# Mutating a minibinder against an ArsR-type helix-turn-helix protein

Target, an HTH arsR-type domain-containing protein from Spirochaetia: MHSPVEDCKALADNTRYDIVRLLLEHECCVGCLSRRLGVTISAISQHLKVLKEVDLVISEKRGYYTHYTVDRSRLVEMGESLISLAQTKRELSSCTHMERRRHQCSKKEEMGCISSKRTT

Starting binder, 73 residues: QKAAILRIFDLVMIALEEALDVKRTGDTSGASPSAIELARSLSEEEIMKKYGAMQSAMEAFIDLIDEEEEEHQ

In silico complex, binder last:
């Protein structure tokens, strides 16, 4: 059972965040991650265990080595769960504000500034 | 913990950019299996919509954090 709190805790550690970023570029074994991040193999293994517990990384045995990859669909689910939580908090605030219009609040039109042009 | 939420949004946007690239080029030769699955499970329009939603949520979440911190000052 994975709550958004557990998902956030899994990525609150700087090393675990770096591990996921690296695994989005390439699948890796523990040794590869250890070398790239300058972190002991033992520490990498413990971090991967935490990431597996929230289903964010998948392990695959390849003979002697175990390789890890990121589950992109699970990652998108994490983001969408956080959006749903944030929207619920805003909707409660709107309802508490006692708007003059009926029940239809314009959540996205007035809640944020969508001003950035993002180049990818 | 606040940083972790923003990290999740950032990582999701990276995954969606990857899926969009796979969909637009048709090139799967360097993509992980889950990136290919994501690209196939969503239309290009759905990918772009989710990406924009993550950007908007990130900005809105920052605004909520700032409001709460100002109340504590």
């Amino acid at each position: 059972m994975h709550s958004p709190v557990e998902d956030c805790k899994a990525l609150a550690d700087n090393t675990r965040y770096d591990i996921v970023r690296l695994l989005l570029e390439h699948e890796c074994c523990v040794g590869c991650l250890s070398r790239r991040l300058g972190v002991t193999i033992s520490a990498i293994s413990q971090h991967l265990k935490v990431l597996k517990e929230v289903d964010l990384v998948i392990s695959e045995k390849r003979g002697y080595y175990t390789h890890y990859t990121v589950d992109r669909s699970r990652l998108v689910e994490m983001g969408e769960s956080l959006i749903s939580l944030a929207q619920t908090k805003r909707e409660l605030s709107s309802c508490t504000h006692m708007e003059r219009r009926r029940h239809q609040c314009s959540k996205k039109e007035e809640m944020g500034c969508i001003s950035s042009k993002r180049t990818t | 913990q606040k940083a972790a939420i923003l990290r999740i949004f950032d990582l999701v946007m990276i995954a969606l950019e990857e899926a969009l690239d796979v969909k637009r080029t048709g090139d799967t030769s360097g993509a992980s299996p889950s990136a290919i699955e994501l690209a196939r499970s969503l239309s290009e329009e759905e990918i772009m919509k989710k990406y924009g939603a993550m950007q908007s949520a990130m900005e809105a979440f920052i605004d909520l954090i700032d409001e709460e911190e100002e109340e504590h000052q």

The site on the target is mostly helical, spanning D7 to L24 and V70 to I83, with hydrophobic side chains alongside charged R21, R72 and E80. The binder meets it mainly through helix 1, with further contacts from helices 2 and 3. All structures and changes in binding here are predicted, not measured.

Each step mutates the current lead, which at first is the starting binder.

## Step 1: I14V, A15Q and S34L

Do I14V, A15Q and S34L bring about stronger binding than the starting binder's?

Prediction: No, binding weakens greatly, and the mutations are dropped.

Binder S34 hydrogen-bonds to the backbone of target V70 and R72, which a leucine side chain cannot do. Position 14 also leaves target L24, position 15 leaves target R72, and the binder docks differently. Any of these losses could contribute.

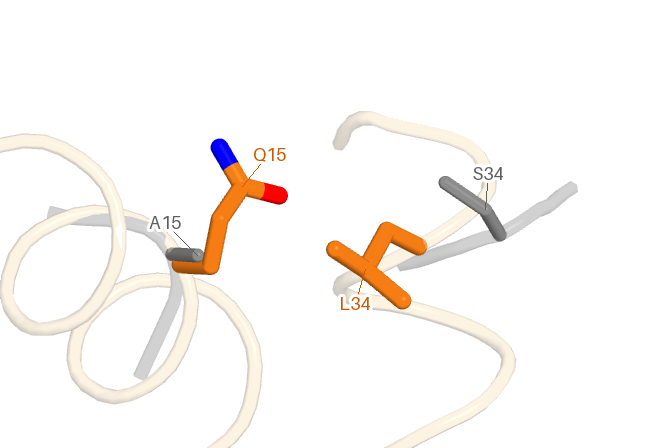
S34L and A15Q, with the old binder overlaid on the new pose and no target residue near enough to draw; close-ups show old side chains gray, new ones orange and target residues blue. Each close-up shows one of several predicted models, with close polar atoms joined by dashes; some don't hold up in repeat predictions, and the text doesn't count them.

## Step 2: L11V, A57F and F61R

How do L11V, A57F and F61R affect recognition of the target?

Prediction: Recognition suffers, so the lead stands.

Binder L11 nestles among target L11, Y17, V20, R21, L24 and L75. Valine keeps the others but falls short of target L11, perhaps filling the hollow less well. Binder F57 adds target A86 to its I83 contact, while position 61 stays clear of the target.

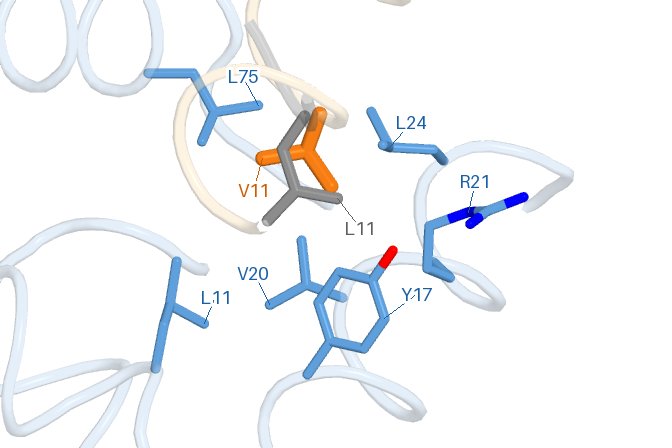
L11V among target L11, Y17, V20, R21, L24 and L75.

## Step 3: E18F and L64D

Is complex formation favoured or disfavoured by E18F and L64D?

Prediction: Neither; formation is about the same, and the lead is retained.

Phenylalanine gives up binder E18's salt bridge to target R72, and binder S32 loses its hydrogen bond to that arginine. Position 64 loses only a faint contact with target R90. The salt bridge appears dispensable in this combination.

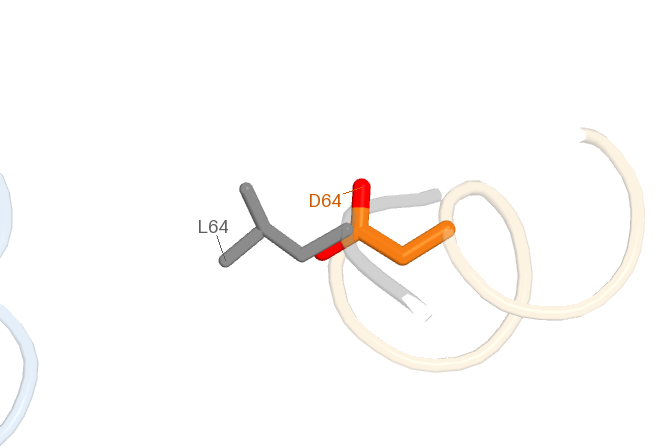
L64D, with the old binder overlaid on the new pose and no target residue near enough to draw.

## Step 4: A4F, F9I and L64Q

What's the verdict on A4F, F9I and L64Q?

Prediction: Neutral. Binding is essentially unchanged, and none is adopted.

Binder F4 extends alanine's contacts with target C8 and A12 to L11, L82 and C113, and binder Q64 rests against target R90. However, binder I9 keeps target I83 while losing G79 and L82, and the pose shifts. Gains and losses may cancel.

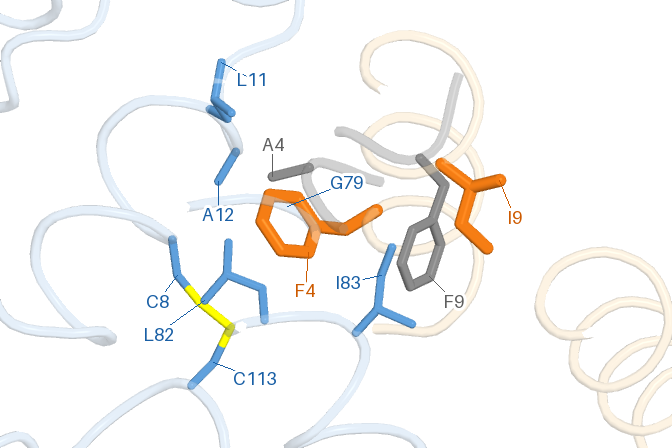
A4F and F9I with target C8, L11, A12, G79, L82, I83 and C113.

## Step 5: I5V and A15V

How do I5V and A15V change binding?

Prediction: They boost it, and this variant becomes the current lead.

Binder A15 touches only target R72, whereas valine also reaches L24 and L75, although binder L11 lets go of target L24. Position 5 skims target C8 and L82 either way. Hydrophobic filling at 15 is the likelier explanation, but the mutations are not tried separately.

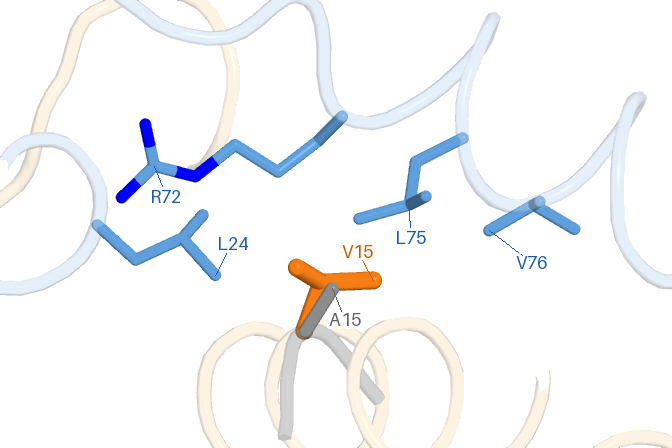
A15V beside target L24, R72, L75 and V76.

## Step 6: S34D and K50N

Might the S34D and K50N variant be expected to bind more poorly?

Prediction: Yes, much poorer binding is expected. The lead stays.

Binder D34 keeps the backbone hydrogen bond to target R72, loses the one to V70 and brings negative charge close to target D71. K50N removes a salt bridge to target E80. Adding repulsion while removing attraction plausibly explains the drop.

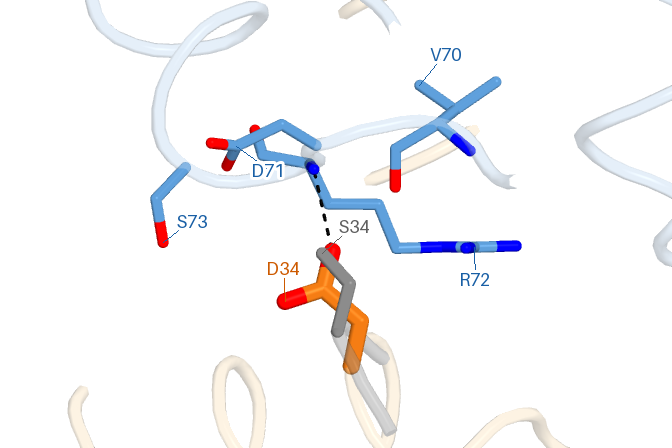
S34D near target V70, D71, R72 and S73.

## Step 7: R7I, L38I and E67D

Do R7I, L38I and E67D give stronger binding than the current lead's?

Prediction: No, binding weakens sharply, and they are discarded.

Binder R7 hydrogen-bonds to target N14 and the backbone of target L11 and A12, while lying against Y17. Isoleucine has no side-chain donors and keeps only the Y17 contact, probably a major cost. L38I also loses target V76; position 67 sits outside the interface.

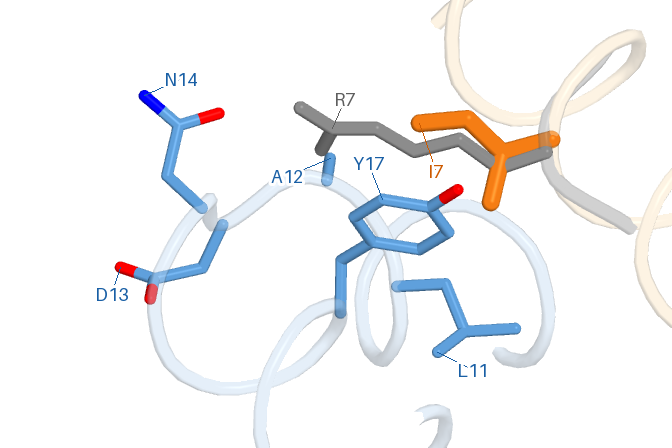
R7I with target L11, A12, D13, N14 and Y17.

## Step 8: Q1V and A53G

What do Q1V and A53G do to recognition of the target?

Prediction: Recognition suffers badly, leaving the lead in place.

Binder position 1 only brushes target C8 and A12 beforehand, and C8 afterwards. Position 53 grazes target I83 throughout. These contacts do not explain the result, though glycine might destabilise binder helix 3.

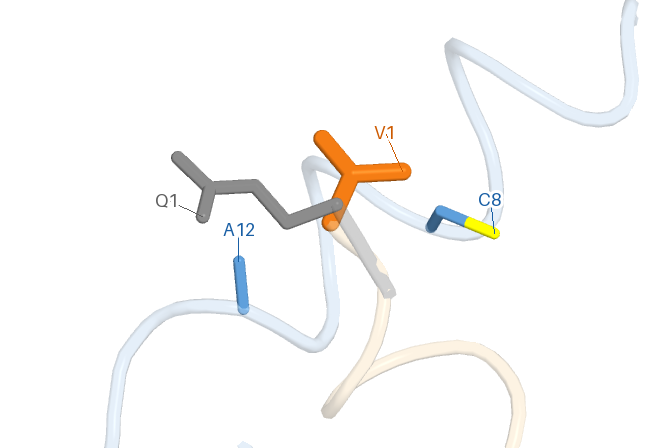
Q1V near target C8 and A12.

## Step 9: L11A and K50A

Do L11A and K50A favour or disfavour complex formation?

Prediction: They disfavour it and are not kept.

Alanine at binder position 11 loses leucine's contacts with target L11, Y17, V20 and L75. K50A removes the salt bridge to target E80, and the binder adopts another pose. As in step 2, the hollow seems to need leucine's bulk, though the lost charge may matter too.

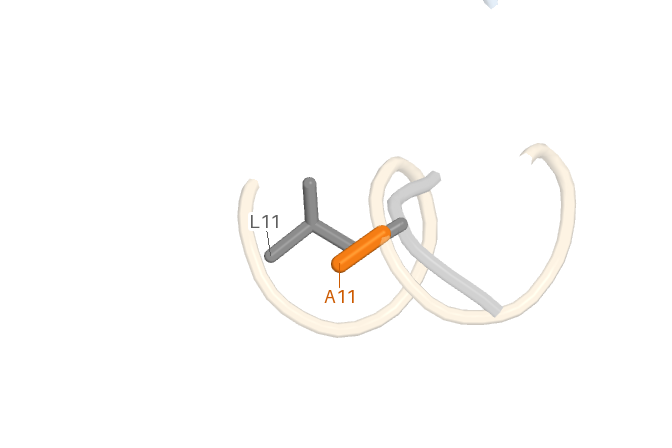
L11A, with the old binder overlaid on the new pose and no target residue near enough to draw.

## Step 10: V5E and L16Y

What's the verdict on V5E and L16Y?

Prediction: Unfavourable, with weaker binding. The lead holds.

Both sit closer to the target than before, binder E5 against target C8 and L82 and binder Y16 against target V76. Yet binder L38 loses target R72 and V76, and binder M54 loses target E80. Tyrosine may crowd its neighbours, and glutamate may suit nonpolar surroundings poorly.

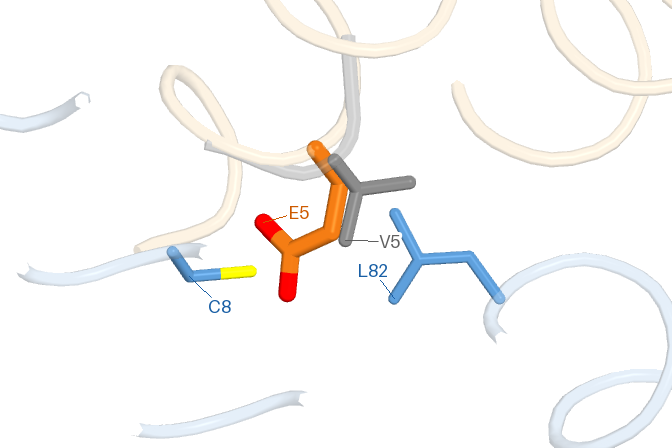
V5E near target C8 and L82, with the old binder overlaid on the new pose.

## Step 11: A4G, D10E and D66K

Briefly, how do A4G, D10E and D66K change binding?

Prediction: They strengthen it, and all three join the current lead.

Binder E10 keeps aspartate's hydrogen bond to target Y17 and salt bridge to target R21, perhaps more comfortably with its longer reach. Glycine loosens position 4's contact with target C8 and A12, while binder V5 settles against target C8 and binder L11 against target R21. Position 66 is away from the interface. No single mutation can take the credit.

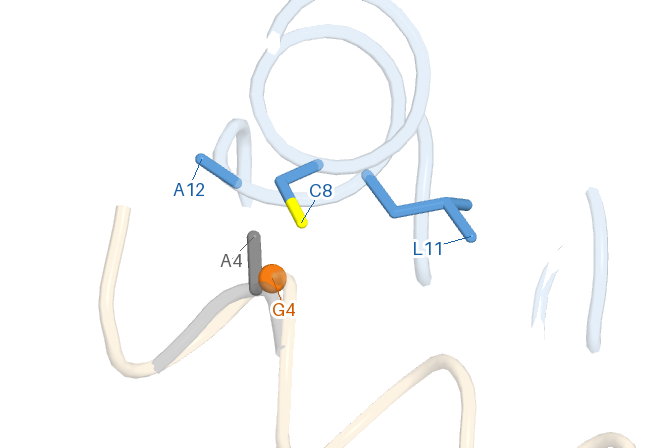
A4G beside target C8, L11 and A12.

## Step 12: R7Q and F9L

Might the R7Q and F9L variant bind more poorly?

Prediction: Yes, poorer binding is expected, so the lead is unchanged.

Binder Q7 preserves the hydrogen bonds to the backbone of target L11 and A12, but loses the one to N14 along with arginine's charge. F9L exchanges contact with target L82 and I83 for a glancing touch on G79. Both losses could count.

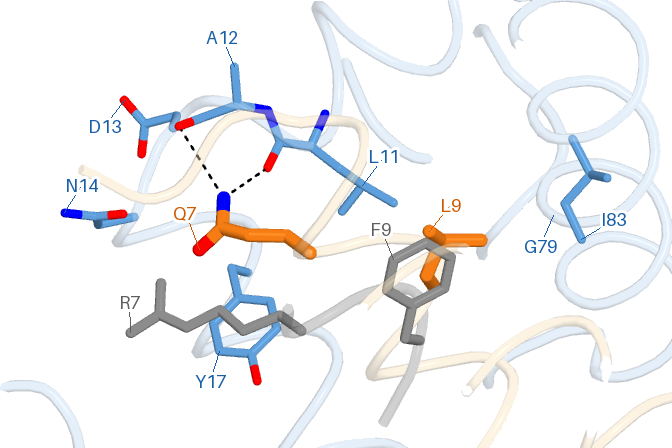
R7Q and F9L with target L11, A12, D13, N14, Y17, G79 and I83.

## Step 13: L38Y and M54W

Do L38Y and M54W bring about stronger binding than the current lead's?

Prediction: No, binding is far weaker, and neither is carried forward.

Binder Y38 adds target S73 to its R72 and V76 contacts, while binder W54 keeps target G79 and I83 but loses E80. Binder S32 and S34 each lose a hydrogen bond to target R72, suggesting that the bulky rings disturb the nearby fit.

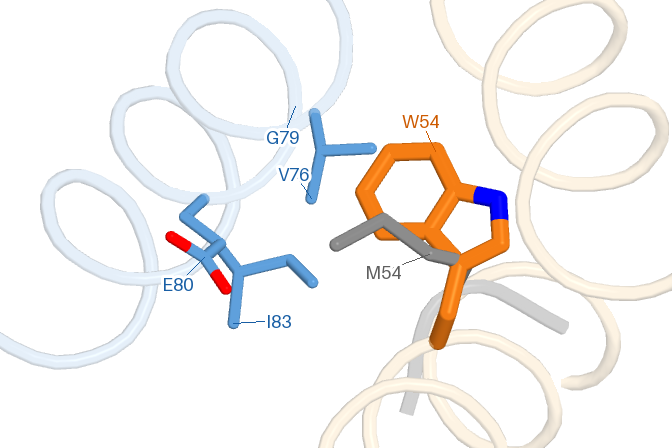
M54W with target V76, G79, E80 and I83.

## Step 14: Q1D and L16M

How is recognition of the target affected by Q1D and L16M?

Prediction: Recognition suffers, and both are set aside.

Light contacts persist between binder position 1 and target C8 and A12, and between position 16 and target V76. Binder V15, however, loses target L24 and L75. That may be the cost, though its cause is unclear.

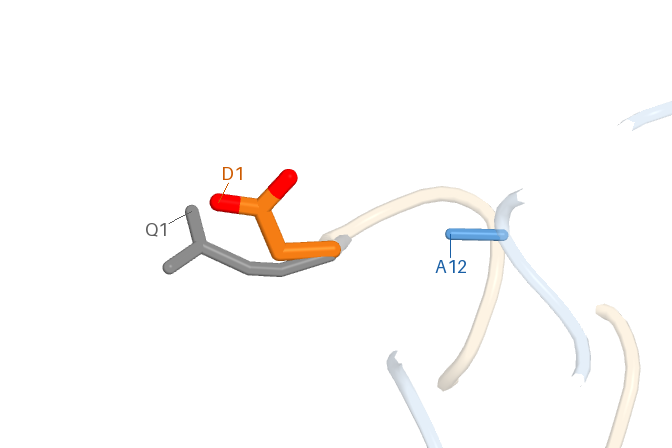
Q1D near target A12.

## Step 15: L16E, E18T and L64M

Is complex formation favoured or disfavoured by L16E, E18T and L64M?

Prediction: Strongly disfavoured. The lead remains.

Binder E16 replaces a light hydrophobic contact at target V76 with a negative charge near target E80. E18T removes the salt bridge to target R72, and position 64 stays out of contact. Since step 3 tolerates losing that bridge, repulsion at 16 is the stronger suspect.

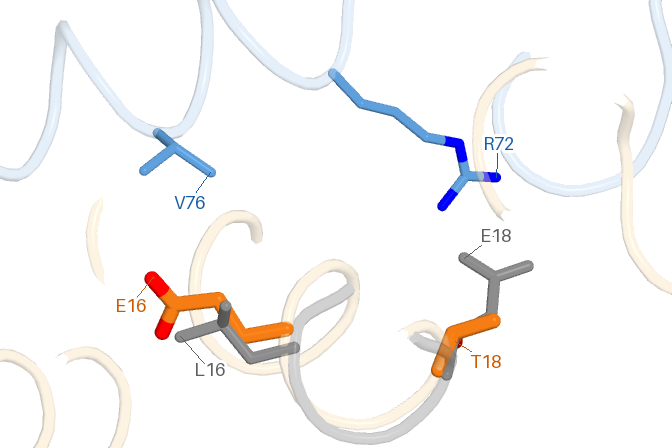
E18T and L16E near target R72 and V76, with the old binder overlaid on the new pose.

## Step 16: G4M, R7F and E18W

What's the verdict on G4M, R7F and E18W?

Prediction: Unfavourable, with much weaker binding. All three are dropped.

Binder M4 leans on target A12, but binder F7 keeps only target Y17, forfeiting arginine's hydrogen bonds. E18W removes the salt bridge to target R72. Given steps 3 and 7, position 7 is probably the larger loss.

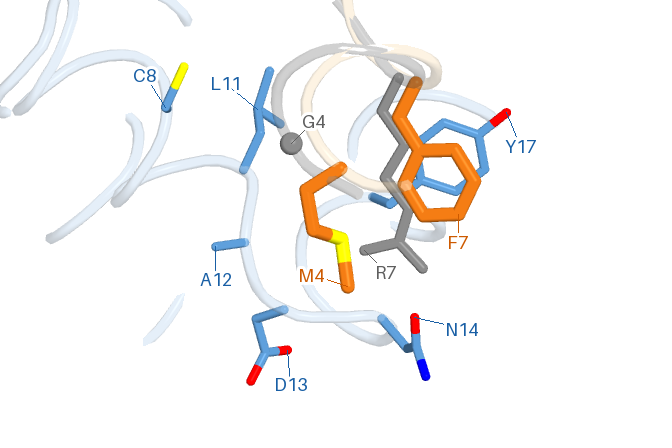
R7F and G4M with target C8, L11, A12, D13, N14 and Y17.

## The final design

The best design comes from step 11 and carries A4G, I5V, D10E, A15V and D66K. It is predicted to bind better than the starting binder, and its interface is modelled with confidence.

Final sequence: QKAGVLRIFELVMIVLEEALDVKRTGDTSGASPSAIELARSLSEEEIMKKYGAMQSAMEAFIDLIKEEEEEHQ

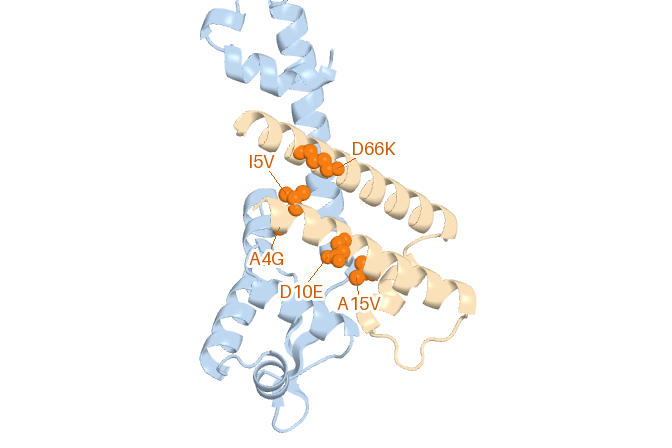
The final complex, with the target pale blue, the binder pale orange and side chains that differ from the start as orange spheres.

## What this target wants from a binder

The predictions favour a hydrophobic face on binder helix 1. Binder I8 and F9 cover the patch around target L82, binder L11 fills the hollow by target Y17, V20 and L75, and binder V12 and V15 continue towards target V76 and L24. Binder L38 and M54 support this face with flexible, nonaromatic side chains.

Around it, they favour matched polar groups: arginine at 7 for target N14 and the nearby backbone, glutamate at 10 for target Y17 and R21, serine at 34 for the backbone of target V70 and R72, and lysine at 50 for target E80. The salt bridge from binder E18 looks more negotiable.

They argue against shrinking binder L11, replacing binder R7, placing acids at 16 or 34 near the target's own acids, and adding large rings at 38 and 54 together. Because every step combines mutations, each of these preferences is an inference.